The target was an AB hydrolase-1 domain-containing protein from Desulfobacterales, possibly a single domain of it: METAIILKAPGADLEARFRAISKTKAVVVTHPHPLYGGDMDNSVVLAIADAFEQAGYSVLRFNFRGTGRSQGSYDDGFGEQQDVTAAIGYLKHSGFQNIDLAGYSFGAWILARWAMHNAGHAHRIFLIAPPVAFMDFDKHSPIPGLAHIFTGSLDDLAPPDPIRFALRQWQPDAPCHVIQGADHSLWGHFQTLQQGIVQALQGGRQRD

The starting design was a 67-residue minibinder: MSKETKKKLKKFKRIFLKHMEGFLKQFLKEYKEASEEDKEKVIKKHEKNLGKMLNIFYKYFIKTFFD

Predicted complex (target, then binder):
């Protein structure tokens, strides 16, 4: 029941997949680094999408510019932010008011950068394995909308301790969920990741 | 070389080789799928992207050993 659609981003039409379940709850899921083979069909991206679907969310997945059948070229994290804006715009035009974002690895890096310039344009942001040891994150500014971080205890690119340190500036109330025994691929731990996401969506923070 | 430095270098090497493999596999996929007219363009695109990939790893090297 997934529909192929085209997102209209500045300078690039983007390949996307939309699964409509809810008329009110939606998420955009972003993929890992395209230079290393990442795209919207990455196994972690699909696991995140499945968790949101299980919680009753409509899910939009897309290929960043220059990935798969998307037009344009890889743009070092600049044009990719415009791709996120285009995905949100599609869901807003479709009638969704509160749009969550979930990003894995490179995709998490893009969401973090996008959020710093787009406060109030996303409902909640989930960062999965944000590669703070590998990519250049701003660790001194808030990430507006940051709600949850997930990473593996053995993740060399997104190690828990540097993430917890950065969280003090990003959003001190956001939990950092550490998946014991998982590396950056999260292989063998998709069920634990999915359960954590579903629980976060159902319970929210302690203060809800 | 210190024990700490040896551990960092081993980790860097492992991560670099894994990412290089992913990069080369992506190139081979795009080259295979390209029309004969477009094969030179695919080569040029990946030559440019190799530079971007190496710059990412140089920055990662600096963070690993000097941050």
């Amino acid at each position: 029941m997934e529909t192929a659609i085209i997102l209209k981003a500045p300078g690039a039409d983007l390949e996307a997949r939309f699964r409509a379940i809810s008329k009110t709850k939606a998420v955009v899921v972003t993929h890992p680094h395209p230079l290393y083979g990442g795209d919207m069909d990455n196994s972690v991206v699909l696991a995140i999408a499945d968790a949101f679907e299980q919680a009753g969310y409509s899910v939009l997945r897309f290929n960043f510019r220059g990935t798969g059948r998307s037009q344009g070229s890889y743009d070092d994290g600049f044009g990719e932010q415009q791709d996120v804006t285009a995905a949100i715009g599609y869901l807003k035009h479709s009638g969704f008011q509160n749009i969550d974002l979930a990003g894995y690895s490179f995709g998490a890096w893009i969401l973090a950068r996008w959020a710093m310039h787009n406060a109030g344009h996303a409902h909640r942001i989930f960062l999965i394995a944000p590669p703070v040891a590998f990519m250049d994150f701003d660790k001194h500014s808030p990430i507006p909308g940051l709600a949850h971080i997930f990473t593996g205890s053995l993740d060399d690119l997104a190690p828990p301790d540097p993430i917890r340190f950065a969280l003090r500036q990003w959003q001190p109330d956001a939990p950092c969920h550490v998946i014991q025994g998982a590396d950056h691929s999260l292989w063998g731990h998709f069920q634990t990741l999915q359960q954590g996401i579903v629980q976060a969506l159902q319970g929210g923070r302690q203060r809800d | 070389m210190s024990k700490e430095t040896k551990k960092k270098l081993k980790k860097f090497k492992r991560i670099f080789l894994k990412h290089m493999e992913g990069f080369l596999k992506q190139f081979l996929k795009e080259y295979k799928e390209a029309s004969e007219e477009d094969k030179e363009k695919v080569i040029k695109k990946h030559e440019k992207n190799l530079g971007k990939m190496l710059n990412i790893f140089y920055k990662y090297f600096i963070k690993t050993f000097f941050d």

The site was made of target loops. On the binder's first helix, Lys11 and Ile15 met target Asp156 and Leu157, while His19, Phe23 and Gln26 lay against Leu35, Tyr36, Gly37 and Phe134. The second helix ran from target Tyr74 and Asp76, past Leu35 and Tyr36, to the loop around Phe134.

All structures and changes in binding were computed by a model that rated predicted interfaces, and none was measured. Each design was made from, and compared with, the best so far, called the reference.

## Design 1: F23L

F23L came out behind the starting design in the prediction. Binder Phe23 had packed against target Leu35, whereas leucine only grazed Leu35 and Tyr36, perhaps lacking the ring's reach.

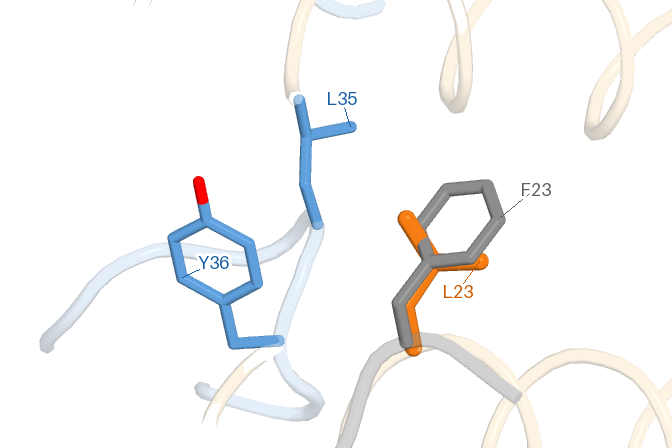
F23L near target Leu35 and Tyr36, with the old side chain gray, the new one orange and target residues blue. The close-ups each come from a single predicted structure, whose polar contacts are dashed; some don't hold up in repeat predictions, and the text doesn't count them.

## Design 2: F57L

F57L was predicted to be tolerated, and the reference stayed unchanged. On the second helix, Phe57 had rested on target Tyr36 and Phe134, and leucine kept only Phe134. A new hydrogen bond from the backbone of binder Met53 to Tyr36 may have offset the loss.

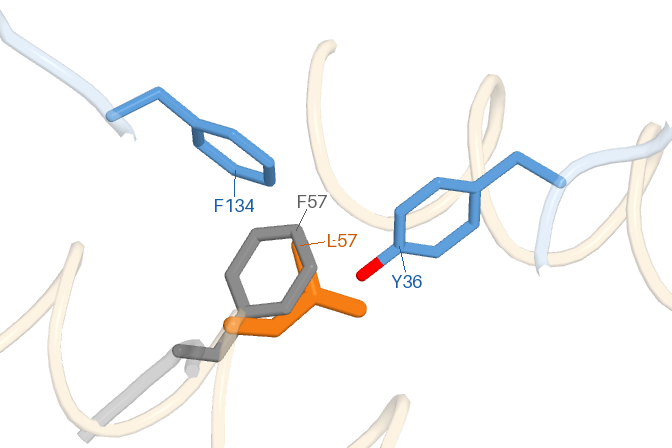
F57L beside target Tyr36 and Phe134.

## Design 3: I15T

I15T made no appreciable difference to the prediction and was not adopted. Threonine, branched like isoleucine but smaller and more polar, still packed against target Leu157. Elsewhere, binder Phe23 lost its packing on Leu35.

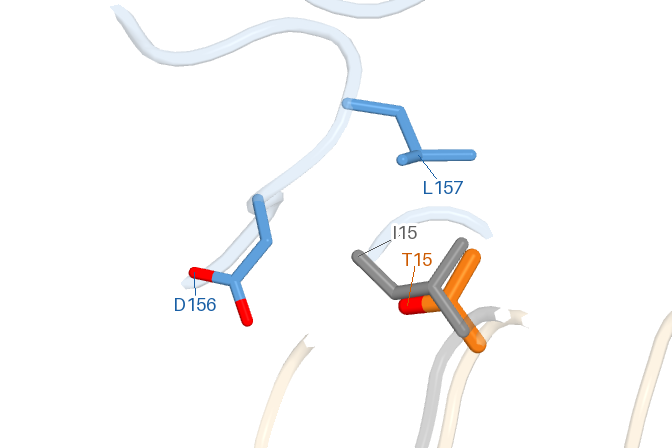
I15T with target Asp156 and Leu157.

## Design 4: I15V

With I15V, the design came out level with the reference in the prediction, so isoleucine stayed. Valine preserved the contact with target Leu157, suggesting that a shorter branched side chain sufficed. Binder Lys11 lost its salt bridge to Asp156 at no evident net cost.

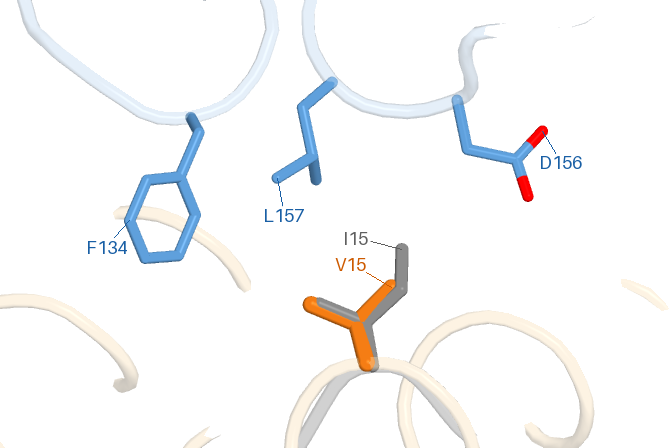
I15V among target Phe134, Asp156 and Leu157.

## Design 5: K11N

The K11N swap was predicted to be neutral and was not carried forward. Lysine's packing and salt bridge with target Asp156 gave way to a hydrogen bond from asparagine. An uncharged polar partner apparently served this carboxylate about as well.

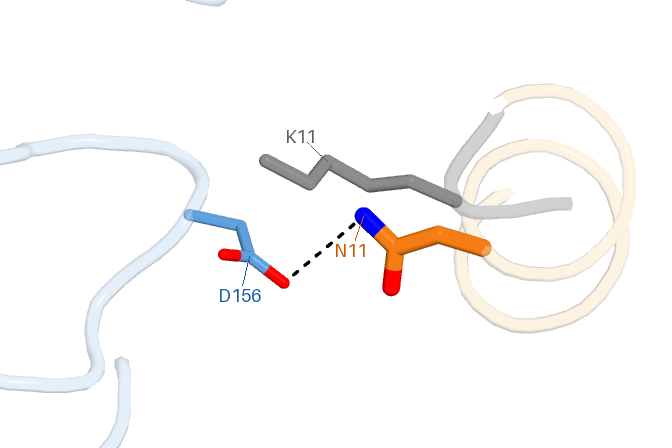
K11N opposite target Asp156.

## Design 6: Y60L

Y60L fell far behind in the prediction. Binder Tyr60, on the second helix, had lain against target Ala133 and Phe134, and with leucine the model could not place the binder reliably. The broad aromatic face may have been needed to cover this nonpolar patch.

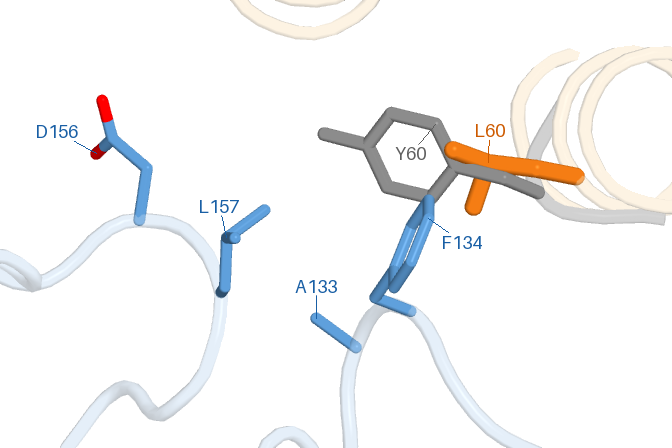
Y60L with target Ala133, Phe134, Asp156 and Leu157.

## Design 7: F57Q

F57Q was predicted to be advantageous and became the reference. Glutamine retained the packing on target Phe134 and replaced the ring's contact with Tyr36 by a hydrogen bond. An amide plausibly suited the tyrosine's polar hydroxyl, and the gain came even though binder Phe23 no longer packed against Leu35.

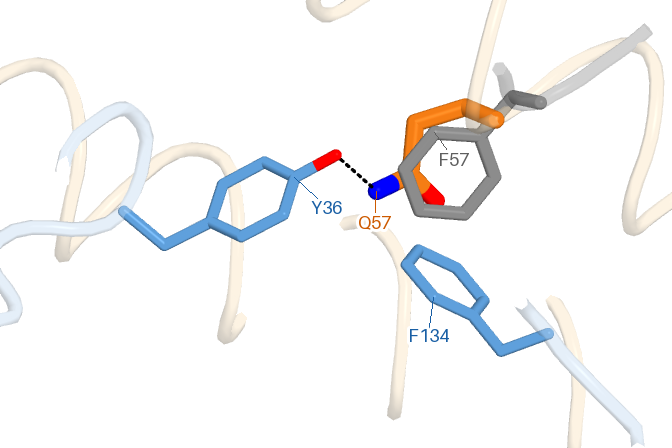
F57Q next to target Tyr36 and Phe134.

## Design 8: K11I

The model rated K11I as severely damaging. In the reference, Lys11 packed against target Asp156 without a salt bridge, and the isoleucine variant had no dependable binding arrangement. Since asparagine had been tolerated, the likely problem was a purely nonpolar group facing the carboxylate.

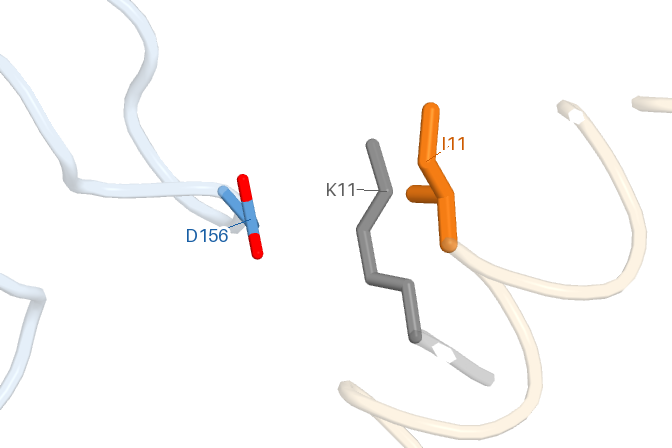
K11I facing target Asp156.

## Design 9: Q57V

Q57V came out well behind in the prediction. Valine made only glancing contact with target Tyr36 and Phe134, giving up glutamine's hydrogen bond and packing. It was probably too short, as phenylalanine and leucine had both reached Phe134. A backbone hydrogen bond from binder Met53 to Tyr36 and new packing of binder Ile56 on target His33 did not compensate.

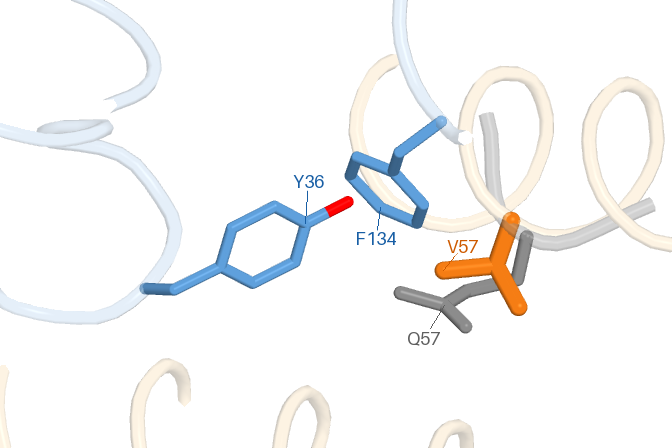
Q57V with target Tyr36 and Phe134.

## Design 10: F23M

F23M was predicted to be damaging. In this reference, Phe23 only brushed target Leu35 and Tyr36, and methionine did the same, so the contacts did not explain the decline. With leucine also behind, the ring may have helped support the binder's own helices.

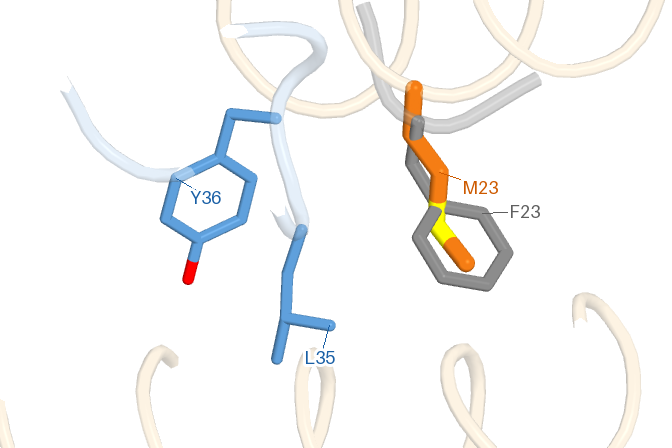
F23M near target Leu35 and Tyr36.

## Design 11: G22W

For G22W, the prediction was a steep decline. Binder Gly22, on the first helix, had lightly touched target Tyr36 and Gly37, and tryptophan left the binder's placement uncertain. There may have been no room for an indole so close to this loop.

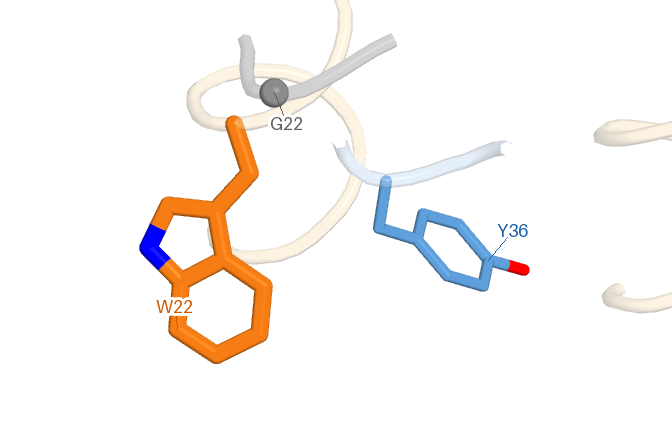
G22W beside target Tyr36.

## Design 12: Q57R

Q57R trailed the reference by a wide margin in the prediction. No credible complex emerged to replace the one in which glutamine hydrogen-bonded to target Tyr36 and packed on Phe134. Arginine can donate hydrogen bonds too, but its length and charge may have fitted poorly between these rings.

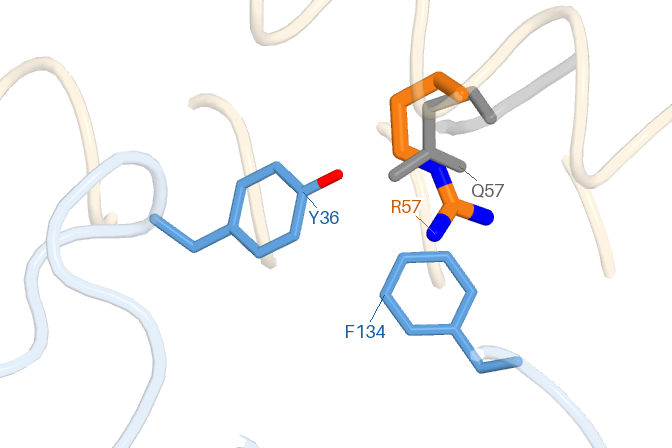
Q57R with target Tyr36 and Phe134.

## Design 13: Q26M

The Q26M swap was predicted to be highly damaging. Binder Gln26 had packed against target Gly37, and with methionine the model settled on no trustworthy arrangement. Exposed loop backbone offers polar groups, which a nonpolar side chain would probably have left unsatisfied.

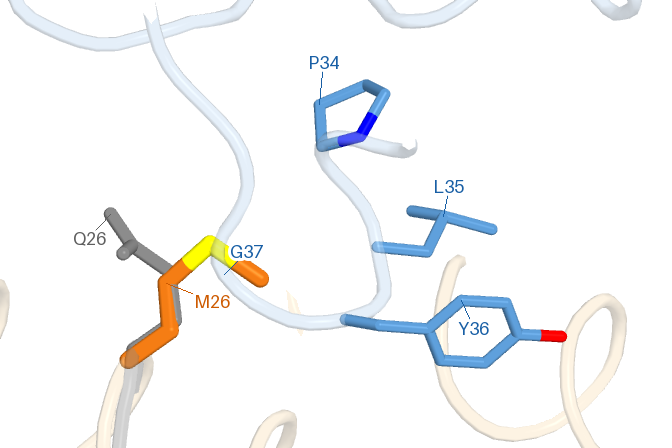
Q26M laid onto the earlier design's pose, with target Pro34, Leu35, Tyr36 and Gly37.

## Design 14: I15A

I15A came out behind in the prediction. Alanine made no consistent contact with the target, apparently too small to reach Leu157 as isoleucine, valine and threonine had. Binder Arg14 also lost its salt bridge to Asp156 and Gln57 its packing on Phe134, although binder Lys29 gained a salt bridge to Asp39.

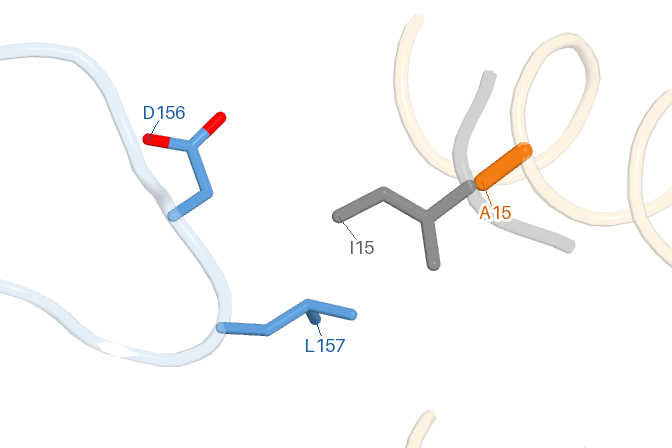
I15A near target Asp156 and Leu157.

## Design 15: Q26R

Q26R moved ahead in the prediction and became the reference, joining F57Q. Arginine kept glutamine's packing on target Gly37, added hydrogen bonds to the backbone of Pro34, Gly37 and Gly38, and formed a salt bridge with Asp39. Its guanidinium group seemed well matched to a loop presenting carbonyl oxygens beside an acid, which methionine could not have engaged in this way.

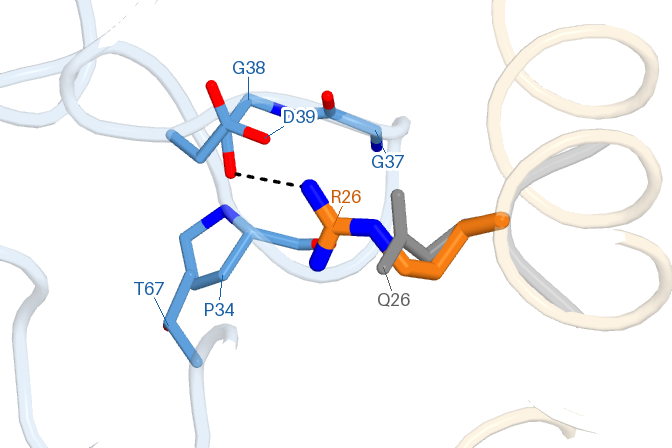
Q26R with target Pro34, Gly37, Gly38, Asp39 and Thr67.

## Design 16: M53A

M53A was predicted to be advantageous and was kept. On the second helix, Met53 had packed on target Tyr36. Alanine packed on both Leu35 and Tyr36, and its backbone hydrogen-bonded to Tyr36. Binder Gln57 also gained packing on that tyrosine, suggesting that removing bulk let the helix sit closer to the loop.

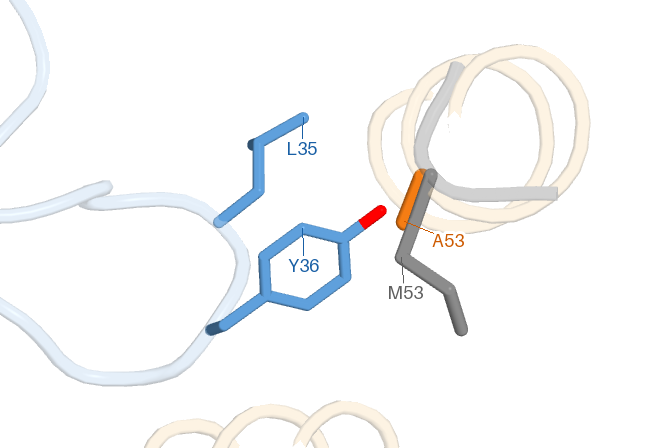
M53A beside target Leu35 and Tyr36.

## The resulting binder

The best design combined F57Q, Q26R and M53A. It came out far ahead of the start in the prediction, with a confidently modelled interface.

Its sequence was: MSKETKKKLKKFKRIFLKHMEGFLKRFLKEYKEASEEDKEKVIKKHEKNLGKALNIQYKYFIKTFFD

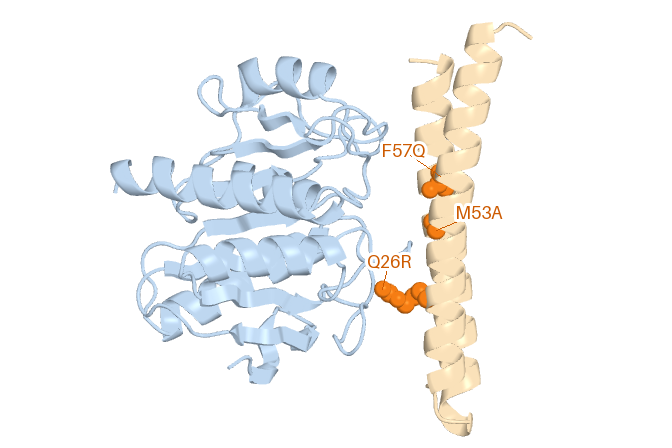
The whole final complex, with the target pale blue, the binder pale orange and the side chains that differ from the start as orange spheres.

## What the predictions favored

The modelled interface centered on target Tyr36 and Phe134. Around them, the predictions favored a small residue at binder position 53, a neutral amide long enough to reach both rings at 57, and an aromatic side chain at 60. At the neighboring loop from Pro34 to Asp39, they favored arginine at 26, which paired with both backbone and acid. Position 15 needed enough bulk to touch Leu157, position 11 a polar or positive group toward Asp156, and position 23 did best as phenylalanine.

Binder His19 and Ile56 added packing at the center, while Lys52 and Lys63 formed salt bridges with target Asp76 and Asp136, but none of these was varied. The predictions argued against nonpolar swaps at 11 and 26, tryptophan at 22, leucine or methionine at 23, alanine at 15, leucine at 60, and either short valine or long, charged arginine at 57.